Designing a minibinder against a type 1 fimbrial protein

The target is a type 1 fimbrial protein from Enterobacterales.

Target sequence: MLSQLKLGIMKYNKSSVLALLLFSPCILAQTCTSNDKCSVGVDFKGNYLEKTCDVSINNGSMYETVVLPVISVTTLDHEGAEAGSQLFSITLKNCPTNKAISLYFASTSAGVDALTGNLPNAKGADYSEHVEVRLRNSESQQMLVDDPESNQNYDVSLSGDVTHYYMASYYAAENTQVTAGLLNTSAAIVVSYK

Starting binder sequence: MTYRERAEAIADKVGRERIPGIKPEAAFQFPGEPPEKKVFVIIMVLPPDDPDEPPIRYKITVTLEKDRETGEVDVDVDIEEL

In silico complex, binder last:
Amino acid sequence: MLSQLKLGIMKYNKSSVLALLLFSPCILAQTCTSNDKCSVGVDFKGNYLEKTCDVSINNGSMYETVVLPVISVTTLDHEGAEAGSQLFSITLKNCPTNKAISLYFASTSAGVDALTGNLPNAKGADYSEHVEVRLRNSESQQMLVDDPESNQNYDVSLSGDVTHYYMASYYAAENTQVTAGLLNTSAAIVVSYK
Amino acid sequence: MTYRERAEAIADKVGRERIPGIKPEAAFQFPGEPPEKKVFVIIMVLPPDDPDEPPIRYKITVTLEKDRETGEVDVDVDIEEL
């Protein structure tokens, strides 16, 4: 019945027009349809939070610092030079065994160099310039930061912890010579469940 | 056999000779060396006999360097407990 708007004004008439509106054809909310009982069906549907992995870096917490060795700037003597490698591990624990699980690295407020896929260094007078950090998996393949397709598979088909190792290295990102200084950068770890 | 496969085999043999029961866990080729020199790092793990104890891990560094005069490959192995 399309007359709700038409009858709305007549409903404010306090005389005979209001009596006519009491015969509205829309009675769905007022009437029980069976044996003088009204019931409300309550569907009980359980939902639970899906189990996620616990993340351990270097057998520690989900937040760790990886310290790279001190090297001479002469070791990074040309664009694309890579050296000063440091291994670290990432263990995924208590993962859901019915999911395909992978891990990739994402940028933080420290940023990403989208041209190289590396982690840029902090900026300032005390920091090395023209140097970045490159991440690699155990097959020596670069782990491109902010690329979900550049990931590490974690085979969680059996119970227990699954550990993979990664390598962080200094990388000479530019044709300009790397300068001496501090290095400070960061990456986020993203675990994908499929 | 590639240099990586050779380095892994060397680390496995040397590791098991020094630490019976050790098993490989990961292998890396480290960059930054001249073309005649290859540096591989193999992580090996010793599972504990007592499951309440943590495993012990070792870093085995295998350096393979080709002698320019003889063409033979010199091997150096270093083992460090992590």
């Amino acid at each position: 019945m399309l007359s709700q708007l038409k009858l709305g004004i007549m409903k404010y008439n306090k005389s005979s027009v209001l009596a006519l509106l009491l015969f509205s054809p829309c009675i769905l909310a007022q009437t029980c349809t069976s044996n003088d009982k009204c019931s409300v069906g309550v569907d009980f549907k359980g939902n639970y939070l899906e189990k996620t992995c616990d993340v351990s870096i270097n057998n520690g917490s989900m937040y760790e610092t990886v310290v790279l060795p001190v090297i001479s700037v002469t070791t990074l003597d040309h664009e694309g030079a890579e050296a000063g490698s440091q291994l670290f591990s990432i263990t995924l624990k208590n993962c859901p065994t019915n999911k395909a699980i992978s891990l990739y690295f994402a940028s933080t407020s420290a940023g990403v160099d989208a041209l190289t896929g590396n982690l840029p260094n902090a900026k300032g007078a005390d920091y090395s310039e023209h140097v970045e950090v490159r991440l690699r998996n155990s097959e020596s393949q670069q782990m491109l930061v902010d690329d979900p397709e550049s990931n590490q598979n974690y085979d969680v088909s059996l119970s227990g912890d699954v550990t993979h190792y990664y390598m962080a290295s200094y990388y000479a990102a530019e044709n300009t010579q790397v300068t001496a200084g501090l290095l400070n950068t960061s990456a986020a770890i993203v675990v994908s469940y499929k | 056999m590639t240099y990586r496969e050779r380095a892994e085999a060397i680390a496995d043999k040397v590791g098991r000779e020094r630490i019976p029961g050790i098993k490989p866990e990961a292998a890396f080729q480290f960059p930054g060396e001249p073309p005649e020199k290859k540096v591989f790092v193999i992580i090996m793990v010793l599972p504990p006999d007592d499951p309440d104890e943590p495993p012990i891990r070792y870093k085995i560094t295998v350096t393979l360097e080709k002698d320019r005069e003889t063409g033979e490959v010199d091997v150096d192995v270093d083992i460090e407990e992590l």

All structures and binding effects described here are computed, and none has been measured.

What does V41L do to the starting binder? Predicted affinity falls. V41, on the binder's second strand, rests against the target's L87, and with leucine there the complex can no longer be modelled reliably. The longer side chain may crowd a close fit. The starting design remains the baseline.

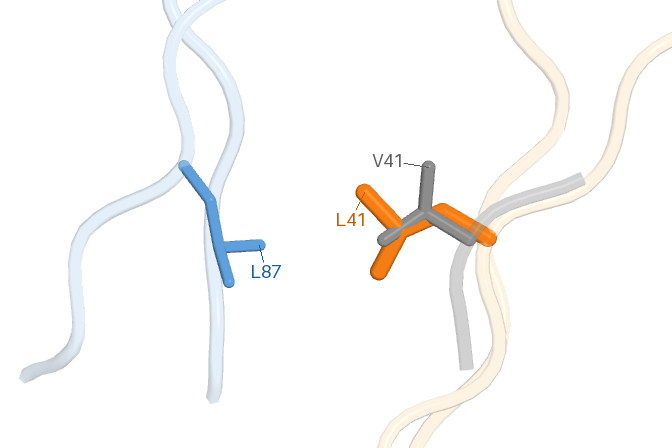
V41L beside the target's L87, with the old side chain in gray, the new one in orange and target residues in blue. Here and below, any dashes link polar atoms that lie close in one sampled model; the text counts only contacts that most of the models share.

How does P31F fare in the loop after the binder's first strand? The modelled interaction gets stronger. Proline touches the target's E82 and M167; phenylalanine keeps both, reaches R136 and forms a backbone hydrogen bond to S85. The ring offers more surface, and replacing proline frees a backbone NH, either of which could help. Elsewhere, binder R4 gains a hydrogen bond to target S140, while binder E25 and R57 lose some of their contact with target Y165. P31F joins the baseline.

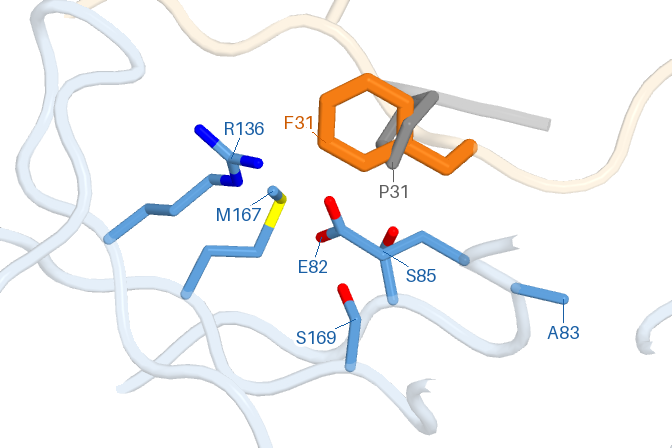
P31F with target residues E82, S85, R136 and M167.

What happens with F30D+G32S? The design ranks far lower and has no dependable bound structure. In the baseline, binder F30 lies on the target's S85, L87 and M167, and the backbone of G32 hydrogen-bonds to that of target E82. This step exchanges a hydrophobic ring for a charge and restricts a flexible loop position at once, so neither swap can be blamed alone.

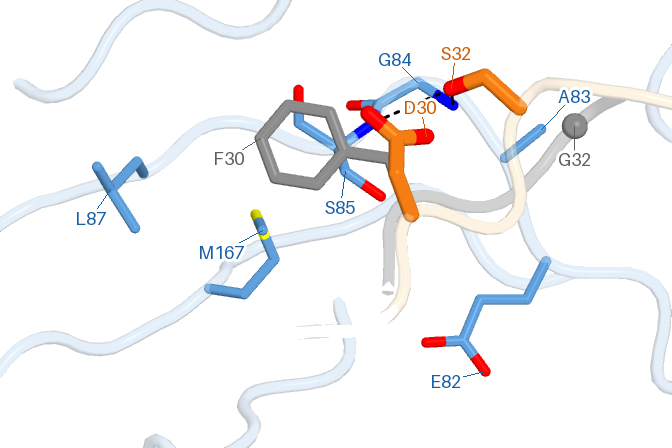
F30D+G32S with target residues E82, G84, S85, L87 and M167.

What about K59M, on the binder's third strand? Predicted affinity falls. Neither lysine nor methionine holds a consistent contact with the target here, so the contacts do not explain the loss, and K59 stays.

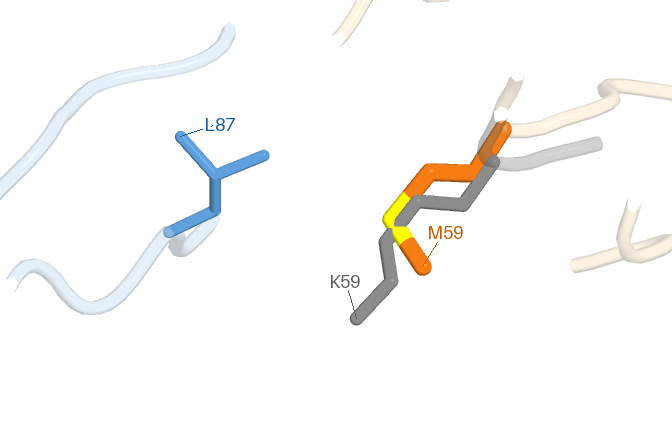
K59M near the target's L87.

How does the binder respond to F30T+F31Y? The pair is predicted to be very damaging, and the binding mode becomes uncertain. Threonine removes the ring that covers the target's L87 and M167, while tyrosine adds a hydroxyl to the ring lying against target E82, R136 and M167. Lost hydrophobic cover or an awkwardly placed polar group could be responsible.

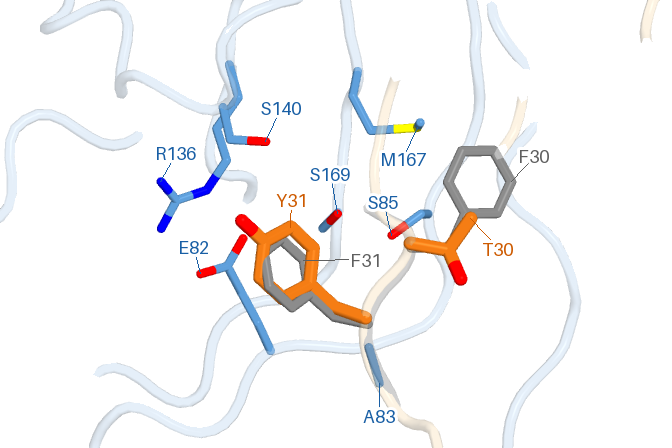
F30T+F31Y with target residues E82, S85, R136 and M167.

What comes of A26I+A27R, on the binder's first strand? The modelled interaction gets much weaker, with no reliable placement on the target. Binder A26 sits against target Y165, and A27 only grazes target S138. Both swaps add considerable bulk, which may keep this strand from settling close to the surface.

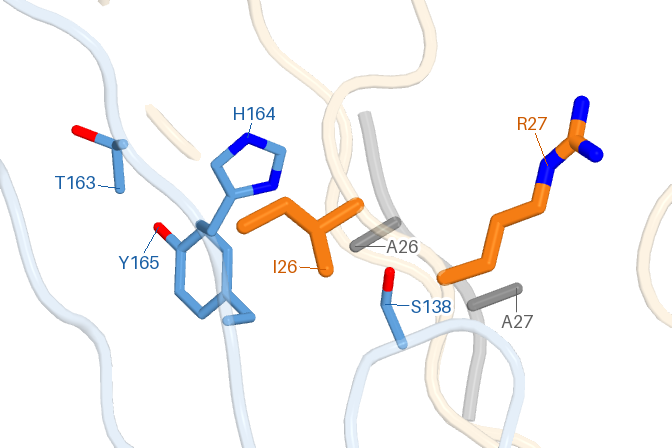
A26I+A27R overlaid on the earlier design's pose, with target residues S138, H164 and Y165.

Where does A26E+F31D rank? It ranks far lower, and its position on the target is unresolved. Acids replace the binder's methyl group against target Y165 and its ring against target E82, R136 and M167. Burying charges is costly, and aspartate might also repel E82, though the effects of the two swaps cannot be separated.

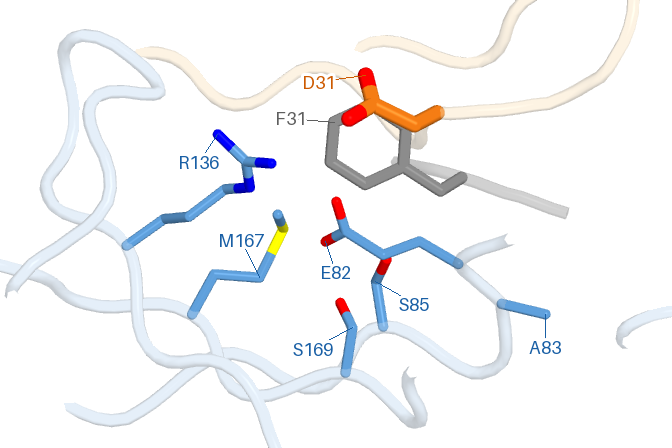
F31D from A26E+F31D, overlaid on the earlier design's pose, with target residues E82, R136 and M167.

What is the effect of F30D+R57Y? Predicted affinity rises. Binder D30 gives up the old ring's packing and hydrogen-bonds to the target's S85. On the third strand, R57 leaned on target Y165, and tyrosine now covers both Y165 and T163, a suitable setting for an aromatic ring.

The binder also appears to shift. Its E25 gains a hydrogen bond to target H164, its F28 reaches target S140, its A26 moves from target Y165 to S138, and its R4 loses hydrogen bonds to target S138 and S140. Since F30D also belonged to a pair that ranked far lower, its value probably depends on the accompanying residues. Both swaps enter the baseline.

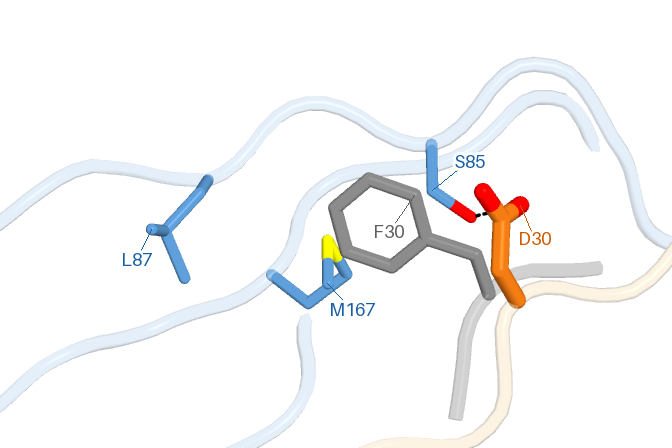
F30D from F30D+R57Y, with target residues S85, L87 and M167.

What does A26Y do on its own? It is predicted to be highly damaging, leaving no trustworthy model of the complex. Binder A26 now nestles against the target's S138, where there is probably too little room for a ring. That reading also fits the earlier pairs that put isoleucine or glutamate here.

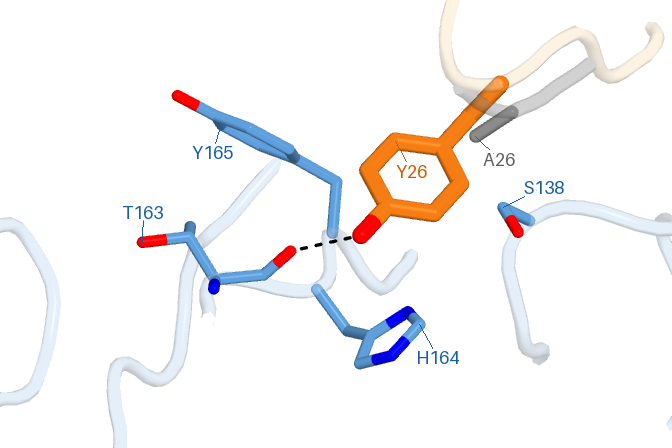
A26Y with target residues S138, T163, H164 and Y165.

How does F28I compare with the baseline? Predicted affinity falls sharply, and the binder has no well-defined placement. F28 sits at the heart of the interface, among the target's L87, N137, S138, S140, Y165, Y166 and M167. Isoleucine is also hydrophobic, but it is shorter and branched, and probably cannot fill the space that a flat ring occupies.

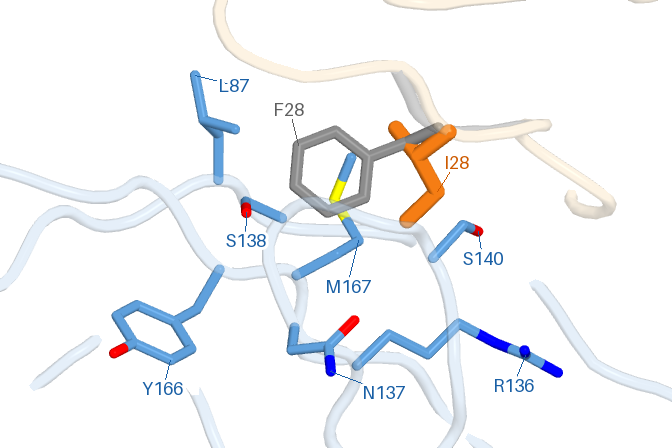
F28I overlaid on the earlier design's pose, with target residues L87, N137, Y166 and M167.

What follows from R4I+Q29M? The modelled interaction gets much weaker. R4, in the binder's helix, brushes the target's E139 and S140, whereas isoleucine makes no lasting contact. At binder position 29, methionine skims target S85 and S140 just as glutamine did, and the binder's terminal L82 loses contact with target L87. Removing a positive charge near E139 may contribute, but these modest changes do not account well for so large a drop.

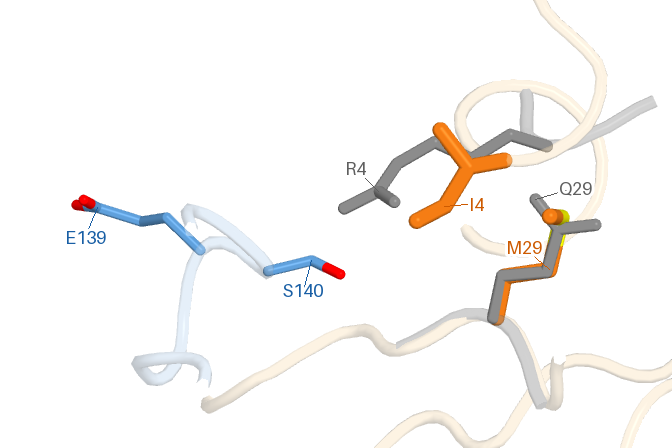
R4I+Q29M with target residues E139 and S140.

And what of R4H+F31W? This design ranks lower. Binder F31 by now rests on the target's E82 alone, and tryptophan extends that contact to A83. Histidine, however, loses R4's light touch on target E139 and S140, and binder L82 again leaves target L87. The wider ring contact does not yield a better prediction for the pair, so R4 and F31 remain.

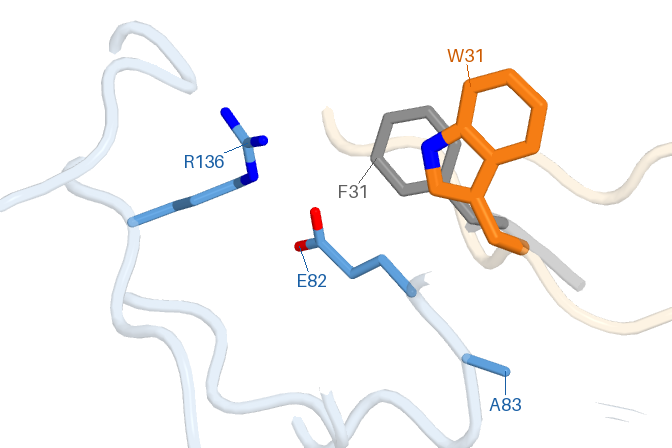
F31W from R4H+F31W, with target residues E82, A83 and R136.

What does G32S+I43V bring? Predicted affinity rises sharply. In the binder's loop, serine trades glycine's backbone bond with target E82 for a hydrogen bond to the backbone of target G84. On the second strand, valine keeps isoleucine's contacts with target L87 and Y165 using a smaller side chain.

Binder E25 and D30 gain hydrogen bonds to the backbone of target Y165 and S85, respectively, and binder V41 settles on target L87 as binder L82 leaves it. This suggests a closer fit, although neither swap can take the credit alone. D30 and S32, which ranked far lower together earlier, now work in a binder that also has Y57 and V43. Both new swaps pass into the baseline.

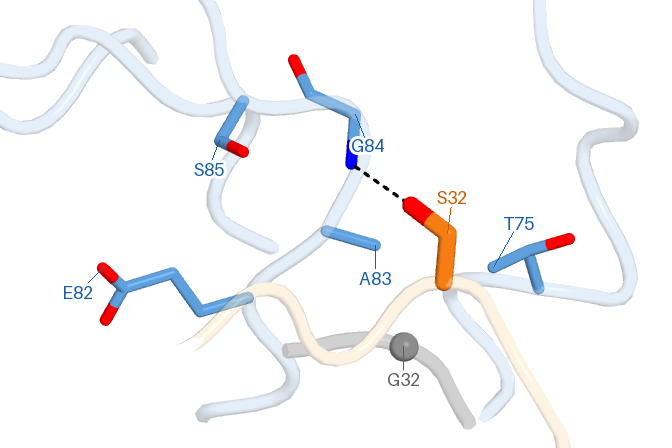
G32S from G32S+I43V, with target residues E82, A83, G84 and S85.

How does A26T+F28K turn out? It is predicted to be severely damaging, and no credible bound structure emerges. Threonine enlarges the binder residue facing target S138. Lysine puts a charge where F28's ring meets the target's L87, R136, N137, S140, Y166 and M167. Either could explain the result, since changes at each position have already ranked far lower on their own.

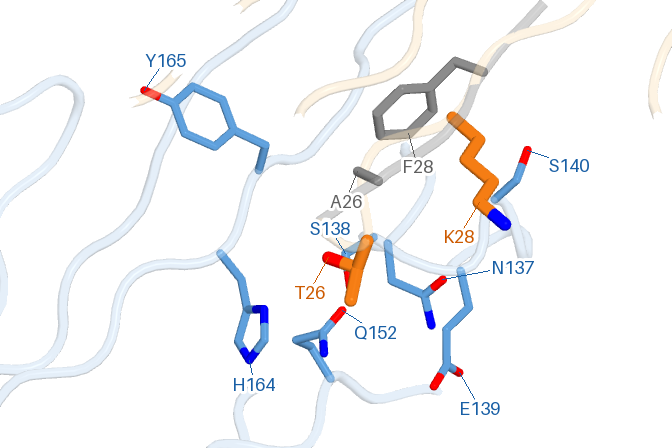
A26T+F28K overlaid on the earlier design's pose, with target residues N137, S138, S140 and Y165.

What changes with Y57H? The modelled interaction gets much weaker. Histidine still touches the target's T163 and Y165, and binder L82 returns to target L87, but binder E25 loses its contact with target H164 and its hydrogen bond to the Y165 backbone. The smaller, more polar ring may support this end of the interface less well, so Y57 stays.

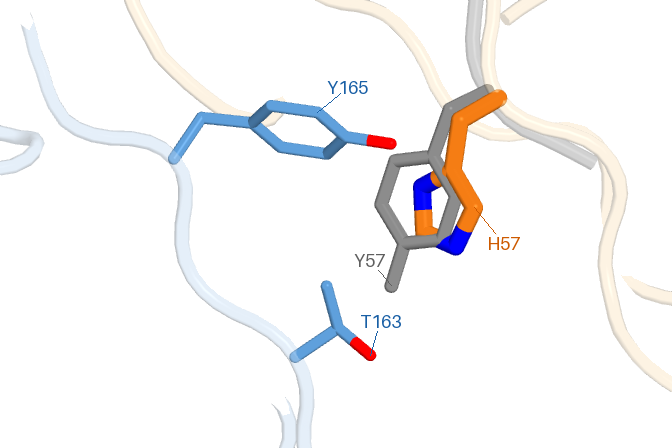
Y57H with target residues T163 and Y165.

Which design comes out best overall? It carries F30D+P31F+G32S+I43V+R57Y, ranks far higher than the starting binder and has a confidently predicted interface.

Final binder sequence: MTYRERAEAIADKVGRERIPGIKPEAAFQDFSEPPEKKVFVIVMVLPPDDPDEPPIYYKITVTLEKDRETGEVDVDVDIEEL

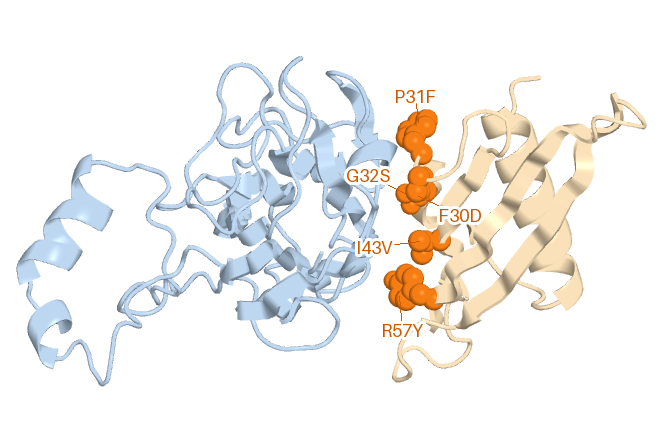
The whole final complex, with the target in pale blue, the binder in pale orange and side chains that differ from the start as orange spheres.

What does this target want from a binder? The predictions favor a hydrophobic center around the target's L87, Y165 and M167. Binder position 28 needs a ring like phenylalanine's to lie among L87, Y166 and M167, compact valines at 41 and 43 suit L87, and tyrosine at 57 covers T163 and Y165. Alanine is preferred at binder position 26, against target S138.

Around that center, the models favor hydrogen bonds: binder E25 to target H164 and Y165, binder D30 to target S85, and binder S32 to target G84. D30 and S32 each joined the baseline with a partner swap and should not be assumed to help alone. Binder F31 helped when introduced, though it is not among the final design's main contacts. Binder R4 and K59 are also worth keeping, and K59 ends up against target L87.

The changes to avoid, by these predictions, are anything larger than alanine at binder position 26, loss of the ring at 28, leucine at 41 and histidine at 57.